Client: The target is a phage ABA sandwich domain-containing protein from Bacteria, and its sequence is: MREQLISAGLWDPSNPNNPARSITAARQVMRRLAVRFRYQGQDAKGHYEYVVYEPQTGSTIATGRGETPAIAICRAALQARRRN
The starting binder is an antibody Fv, with heavy and light variable domains: VH: QVQLVQSGAEVKKPGSSVKVSCKASGGIFKNYIIGWVRQAPGQGLEWVGSVYPSYGTTNYARKFQGRVTITADKSSNIAYMELTSLRFEDTAVYYCARVYGDEDYYSGDFLLLGVEVWGQGTTVTVSS VL: QSALTQPPSASGSPGQSVTISCTGTYNDIGNLDYVSWYQQHAGKVPKLMIFETDLRPSGVPDRFSGSKSGNTASLTVSGLQAEDEADYYCSSGVKGKILLVFGGGTKLTVL

Predicted starting complex, target first:
């Protein structure tokens, strides 16, 4: 996860924190995109879903799912980067 | 399109109450925090309070505690602000606002980060 | 007086830069880790100009910028234009509550 984020320009290689293990660090990933995002819910397996959205239309730009909130956020950010 | 549409202007007497409605359209209402902001003539913005419809959580600014009640009806996508014991100083435009924030699953803390959508405003005039 | 202190006014000539400060004045409001800035023209609803201290929403010109140093956040408007004449408010969240606090507002005049 951390290496994918670095390759996408979403994480500073000199920062030792792991965005996949910290919601605070995962949130900093989203700041690099300057996007709005929110928690969407959990599935029956307890996987978290986060969405990146356009506030004025409510449209979903990207979705990320993961076993933790931090993983879900990072995956949503990676998808948002690819669609930009 | 995401919109917040508020009820019409009100003229009230001192000591009475007012209840302003805010209908949300677009998006998923239960996922939004709805705040209320007022602005007296020639004055600045002032936060009144908030509701999180999914959890039923409310918080009120200290200045309004005891006089304000903020509610949400998820079935109709309407939020309400009721302000009681009205005074002349309560004369203002009242805005509802859709707020975004960060919910930390592990700590349970919530932090409001800003207003993303404003209602058109409801003028409340307190006059004898 | 709000918990966030802003100067009541600021001014500049077209093409200049102006900076508006927002300083936390109460201990029960956390650090200014995340500050938003709003522009309000007379008779209009406020518009979000800066979120999360220094991020611009889509559609906001890049001549609007935000920064923070210590307990003070700043909004800088560069290349000042007549249309920038408005009231400007900062806001910050209250940790552990679903509340925002606004600064007292700054009237920006374009000379």
Where on the target does the binder sit?

Consultant: On a patch rich in arginine. R27 and R31 lie on a helix beside I23, R36 and R38 on a strand with Y39 and Q40, and Y53 on a neighbouring strand. Loops add A34 and V35, and the stretch from P55 to G58. In the starting model, light E52 and D54 form salt bridges with target arginines, as does heavy D102, while heavy E116 reaches Y53. Residues are numbered straight along each chain, not by an antibody scheme. Every structure and every binding outcome discussed here is a model's prediction, not a laboratory finding.

Client: Start with a double swap, heavy L113->N in CDR-H3 with light P57->H in CDR-L2. Is it predicted to be a help, a hindrance, or neither for binding the target?

Consultant: A hindrance, and a large one by prediction. L113 only grazes target R27 and P57 only grazes R36, and the mutant has no pose the model trusts. Such slight contacts don't explain so large a drop, and the two swaps can't be separated. The reference stays the starting design.

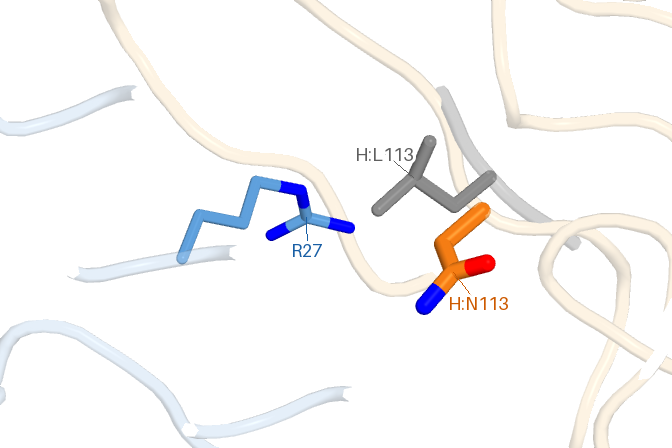
Heavy L113->N, with the mutant laid onto the earlier design's pose, near target R27; the old side chain is gray, the new one orange and the target blue. Here and below, any dashes link polar atoms that lie close in one sampled model; the text counts only contacts that most of the models share.

Client: Next, light F51->D, at a framework position beside CDR-L2. Is the mutant predicted to be better, worse, or the same as the reference?

Consultant: Far worse, according to the model. F51 lays its ring against target R36. With D51 the model can't place the binder reliably. An acid near an arginine sounds attractive, but D is small, and the likely loss is the broad surface that covered R36. The reference is unchanged.

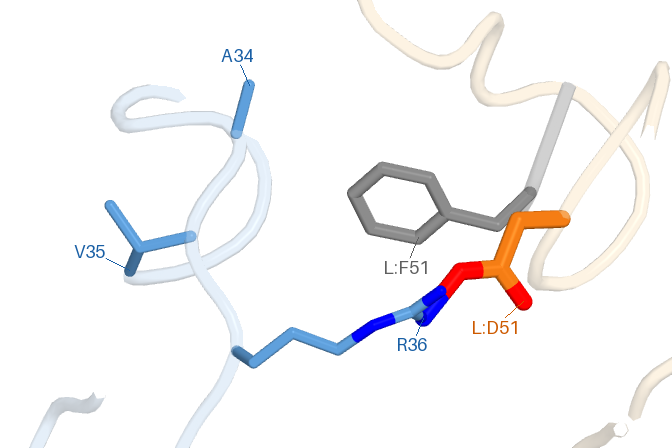
Light F51->D, with target A34, V35 and R36.

Client: Tell me plainly whether light D54->Y, in CDR-L2, helps or harms the predicted binding.

Consultant: Harms it, severely, in the prediction. D54 forms a salt bridge with target R31. Y54 carries no charge to replace it and is much bulkier, which probably accounts for the model losing its grip on the pose. D54 stays in the reference.

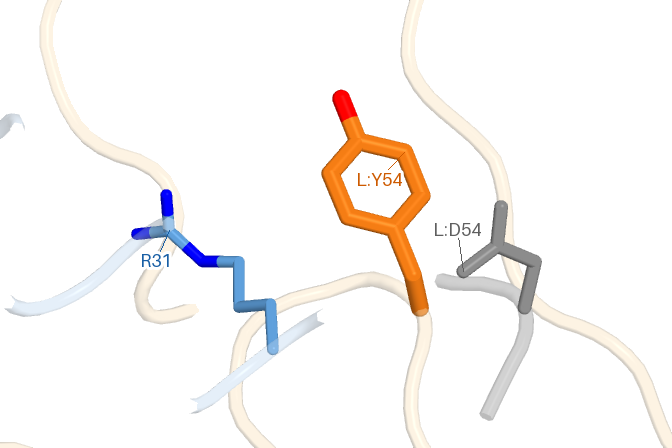
Light D54->Y, with target R31.

Client: And heavy N31->S, in CDR-H1: a predicted help, a hindrance, or neither?

Consultant: Neither, really; the two are predicted to bind about equally. N31 makes only marginal contact with target R38 and Q40, and S31 does the same. Nearby, heavy Y32 gains an H-bond to R38, with no clear benefit. Both side chains are small and polar, which may be why the swap matters so little. N31 is kept.

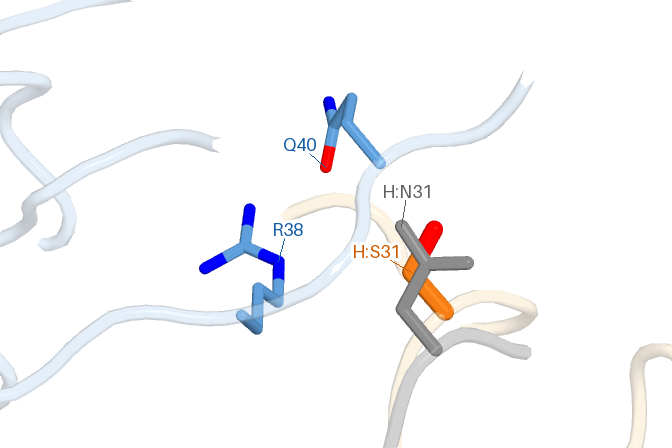
Heavy N31->S, with target R38 and Q40.

Client: Is the heavy R98->W mutant, changed at the start of CDR-H3, predicted to be better, worse, or the same as the reference?

Consultant: Worse, the model expects. R98 uses its side chain to H-bond the backbone of target P55. W98 is large, aromatic and mostly apolar, so it is a poor stand-in for that polar contact, and the mutant's pose is no longer dependable. R98 stays.

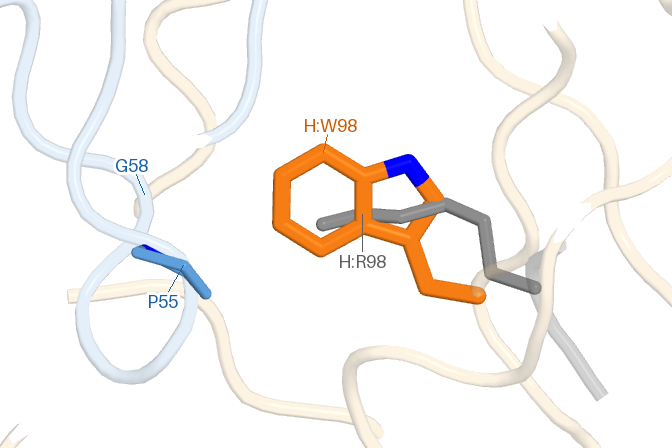
Heavy R98->W, with target P55 and G58.

Client: Does heavy E116->I, late in CDR-H3, help or harm the predicted binding?

Consultant: It harms it, by a wide margin in the prediction. E116 H-bonds target Y53 and packs against Y53 and P55, while its backbone H-bonds Q56. I116 can offer apolar contact but no charge or side-chain H-bond, a plausible reason the modelled pose falls apart. The reference keeps E116.

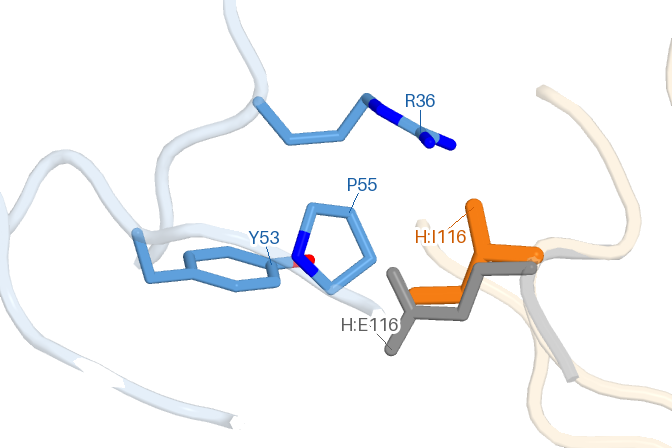
Heavy E116->I, with the mutant laid onto the earlier design's pose, near target R36, Y53 and P55.

Client: What is your verdict on light L55->N, in CDR-L2: a predicted help, a hindrance, or neither?

Consultant: A hindrance, and again a large predicted one. L55 rests against target R31 and A34. N55 is similar in size but polar, so the apolar contact is probably what is missed; the model finds no convincing pose for the mutant. L55 stays.

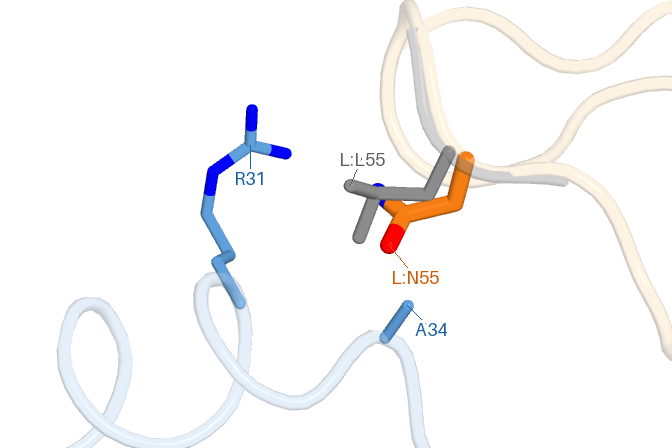
Light L55->N, with the mutant laid onto the earlier design's pose, near target R31 and A34.

Client: Now heavy G114->D, also in CDR-H3. Better, worse, or the same as the reference, by prediction?

Consultant: Better, the model says. G114 has no side chain to offer and no steady contact with the target. D114 forms a salt bridge with target R36, and heavy Y100 gains an H-bond to the backbone of F37. Adding a negative charge beside an arginine is the likely source of the gain. D114 is carried forward, so the reference now includes it.

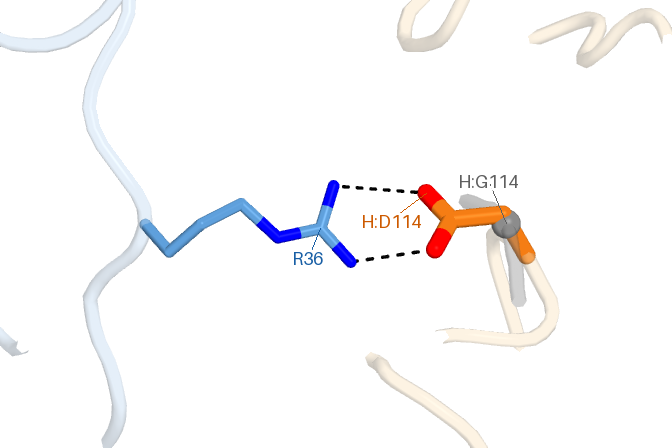
Heavy G114->D, with target R36.

Client: With D114 in place, does heavy E116->F help or harm the predicted binding?

Consultant: It harms it, the model predicts. E116 H-bonds target Y53 and packs on Y53 and P55. F116 still packs on Y53, and now on G58, but has no polar group for the H-bond. The whole pose shifts as well: heavy V2 loses its backbone pairing with Q56 and heavy Y106 leaves I23, while heavy Y52 gains an H-bond to R38. An aromatic ring evidently doesn't replace the acid here. E116 remains.

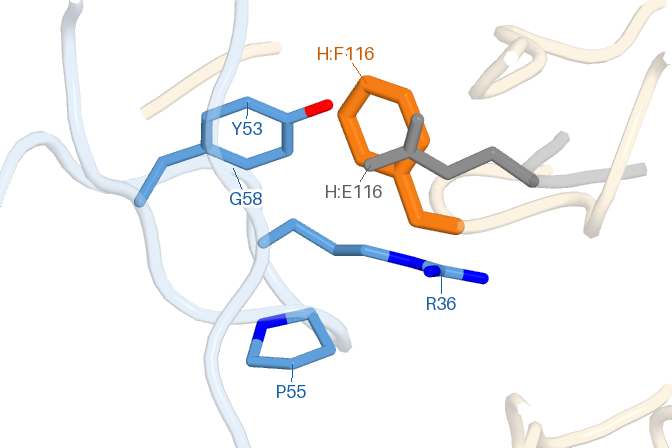
Heavy E116->F, with target R36, Y53, P55 and G58.

Client: Consider a pair: heavy F29->Q in CDR-H1 and light F51->R in the framework. Are they a predicted help, a hindrance, or neither?

Consultant: A help, by prediction. F29 has no steady contact with the target; Q29 packs on V51 and Y53 and H-bonds the backbone of G58. R51 still packs on target R36, as F51 did, and its side chain H-bonds the backbones of A34 and V35. That comes despite two like charges sitting close together. Long polar side chains probably suit these exposed backbone groups, but the pair was tested together, so neither swap earns the credit alone. Both join D114 in the reference.

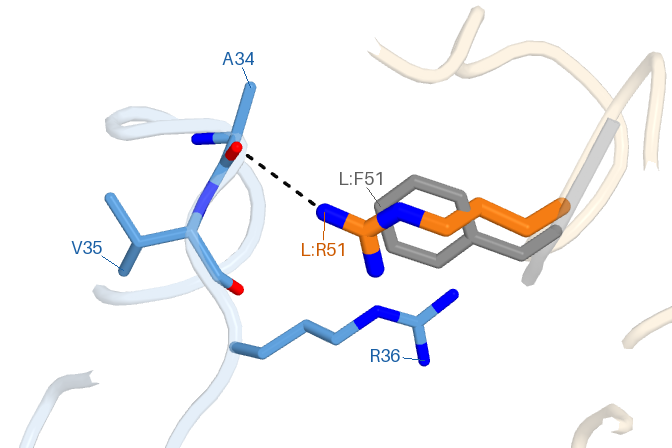
Light F51->R, with target A34, V35 and R36.

Client: Then heavy Y32->N in CDR-H1 with light R51->T. Is this mutant predicted to be better, worse, or the same as the reference?

Consultant: Worse, in the model's ranking. Y32 only brushed target R38, and N32 has no steady contact. T51 is too short to keep the H-bonds to A34 and V35 and merely grazes R36. Heavy Q29 also loses its hold on Y53 and G58. The shortened side chain at 51 is a likely contributor, though the Y32 swap can't be ruled out. Neither is kept.

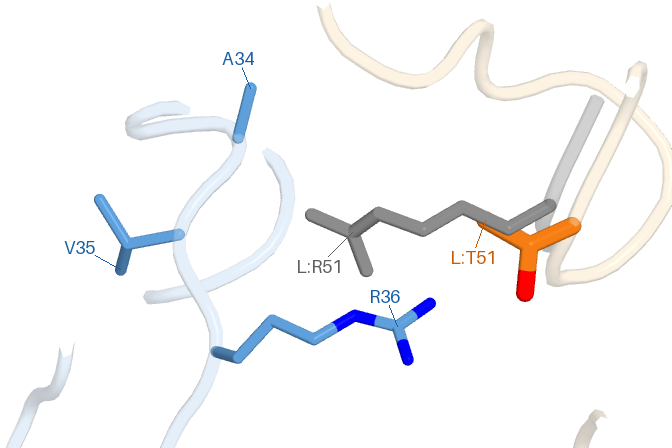
Light R51->T, with target A34, V35 and R36.

Client: Does light L55->D, in CDR-L2, help or harm the predicted binding?

Consultant: It harms it, and the predicted loss is large. L55 packs on target R31. D55 brings a charge opposite to arginine's, yet the model can't settle on a pose. Light E52 and D54 already pair with R31, so apolar cover is probably worth more here than another acid. L55 stays.

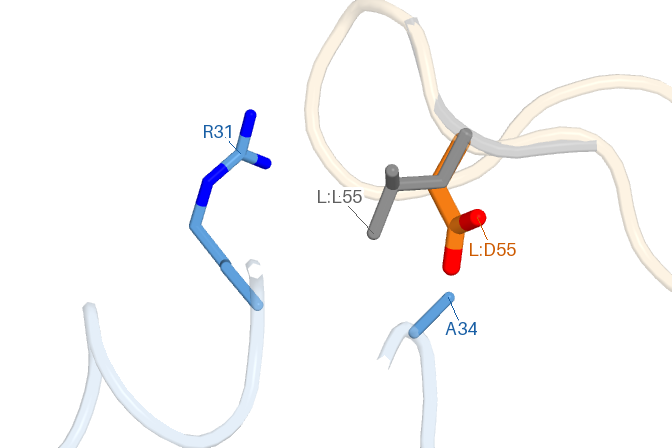
Light L55->D, with the mutant laid onto the earlier design's pose, near target R31 and A34.

Client: And heavy Y106->S, in CDR-H3: a predicted help, a hindrance, or neither?

Consultant: Neither, really; the prediction puts them about level. In the current reference Y106 has no steady contact with the target, although it packed on I23 in the starting design. S106 has none either, so little contact was at stake. Y106 is retained.

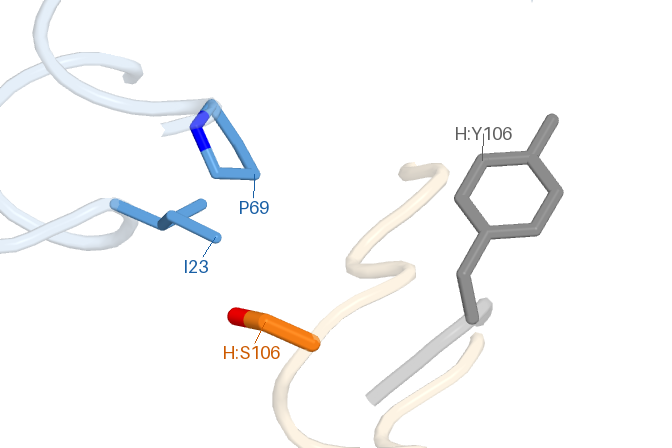
Heavy Y106->S, with the old binder laid onto the new pose, near target I23 and P69.

Client: Light D54->S revisits a CDR-L2 position. Is it predicted to be better, worse, or the same as the reference?

Consultant: Worse, the model predicts. D54 has a salt bridge with target R31, while S54 keeps only an H-bond to it. Losing the negative charge is the probable cost: polarity alone doesn't make up for it. D54 stays.

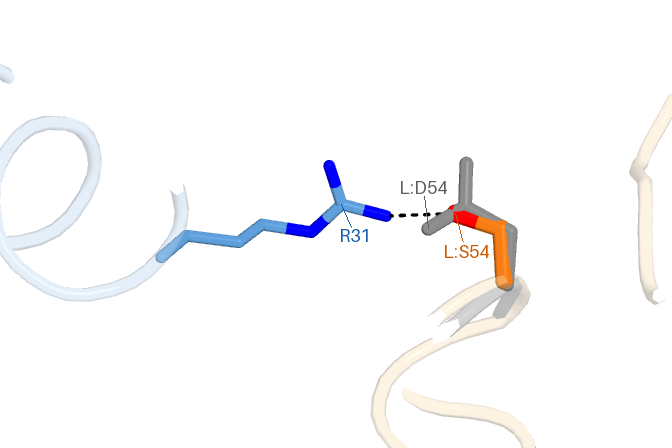
Light D54->S, with target R31.

Client: Take heavy G27->K, at CDR-H1, together with heavy D102->E in CDR-H3. Do they help or harm the predicted binding?

Consultant: Neither, really; the mutant is predicted to match the reference. G27 barely reaches target T57 and G58, whereas K27 packs on G58. D102 has a salt bridge with R27; E102 packs on R27, but the salt bridge no longer appears. A small gain may offset a small loss, but the pair can't be untangled. The reference is unchanged.

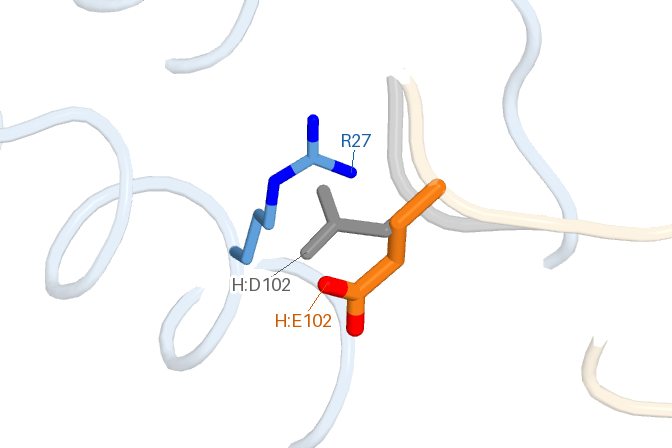
Heavy D102->E, with target R27.

Client: Another light-chain pair: R51->S in the framework and L55->D in CDR-L2. A predicted help, a hindrance, or neither?

Consultant: A hindrance, by prediction. S51 only skims target R36, without R51's H-bonds to A34 and V35. D55 has no steady contact, where L55 packed on R31. Heavy-chain contacts go too, including V2 packing on Q56 and Y100 packing on Y53. Loss of reach at 51 and of apolar cover at 55 may both matter; the test doesn't divide the blame. R51 and L55 stay.

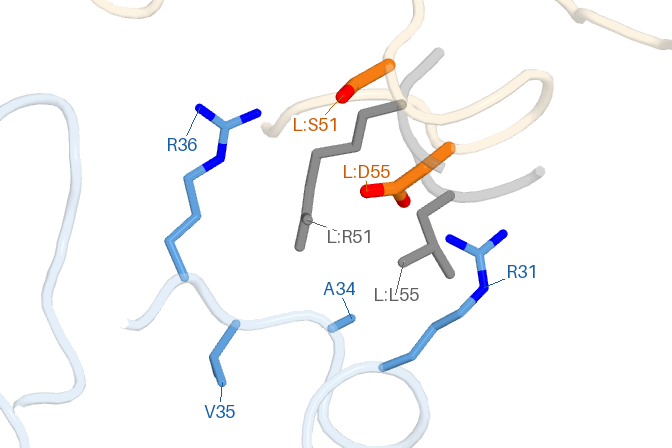
Light R51->S and L55->D, with target R31, A34, V35 and R36.

Client: Is the heavy G101->A mutant, changed in CDR-H3, predicted to be better, worse, or the same as the reference?

Consultant: Better, according to the model. G101 has no steady contact with the target, and A101 does no more than graze R27. A adds a single methyl group, and the contacts don't explain the gain. A101 is carried forward, alongside heavy Q29 and D114 and light R51.

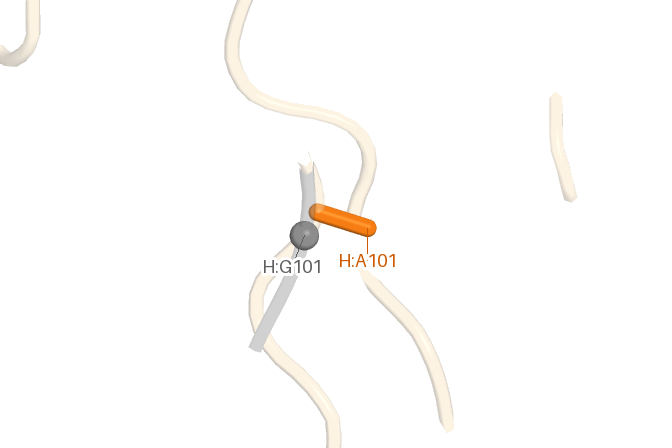
Heavy G101->A, with no target residue close enough to be drawn.

Client: Do heavy L112->G, in CDR-H3, and light G96->S, in CDR-L3, help or harm the predicted binding?

Consultant: They harm it, the model predicts. None of the four side chains, old or new, has a steady contact with the target. The changes appear elsewhere: heavy K30 loses its backbone H-bond to Q40, and heavy D102 no longer packs on R27. Any effect is therefore indirect, and the contacts don't show which swap causes it. Neither is kept.

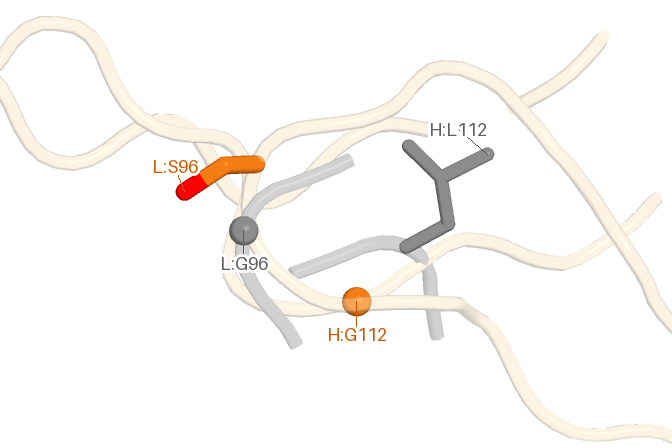
Heavy L112->G and light G96->S, with no target residue close enough to be drawn.

Client: So which design is the overall best?

Consultant: The reference carrying heavy F29->Q, G101->A and G114->D with light F51->R. It is predicted to be far better than the starting design, and its modelled interface is confident. Its sequence is: VH: QVQLVQSGAEVKKPGSSVKVSCKASGGIQKNYIIGWVRQAPGQGLEWVGSVYPSYGTTNYARKFQGRVTITADKSSNIAYMELTSLRFEDTAVYYCARVYADEDYYSGDFLLLDVEVWGQGTTVTVSS VL: QSALTQPPSASGSPGQSVTISCTGTYNDIGNLDYVSWYQQHAGKVPKLMIRETDLRPSGVPDRFSGSKSGNTASLTVSGLQAEDEADYYCSSGVKGKILLVFGGGTKLTVL

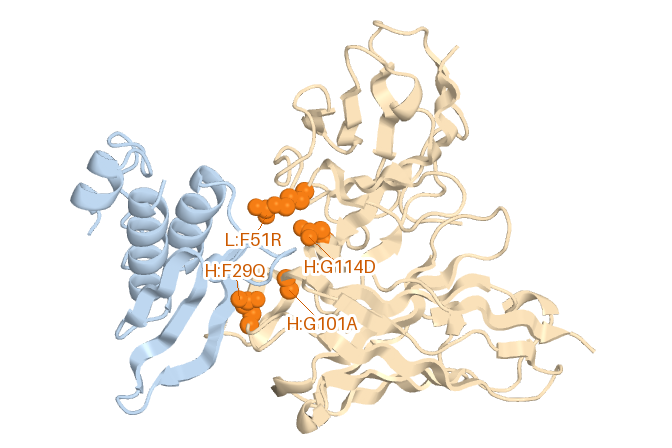
The whole final complex, target pale blue and binder pale orange, with the side chains that differ from the start as orange spheres.

Client: What, then, does this target want from a binder?

Consultant: The predictions favor acids facing its arginines. Light D54 is the clearest case: S and Y both fare worse. Heavy D114 improves on G, and heavy E116, which H-bonds Y53 and in the final model also pairs with R36 and R38, isn't replaced by I or F. Light E52 bridges R27 and R31 but was never varied. Heavy D102 pairs with R27, though E was tolerated there alongside another swap.

Acids aren't welcome everywhere, however. Light 55 wants an apolar side chain: N and D alone are both far worse. Light 51 wants reach and cover over R36. D is far worse than F there, R arrived in a winning pair, and the shorter T and S appeared only in losing pairs, so the case for R is strong but not isolated.

Polar side chains that meet exposed backbone also look useful. Heavy R98 does this at P55 in the starting model, and W is worse there; heavy Q29 does it at G58, though its own share of the gain is unproven. Heavy 31 and 106 look forgiving in the one swap tried at each. The things to avoid are removing the charge at light 54 or heavy 116, putting polar groups at light 55, and assuming that a residue without target contacts is free to change.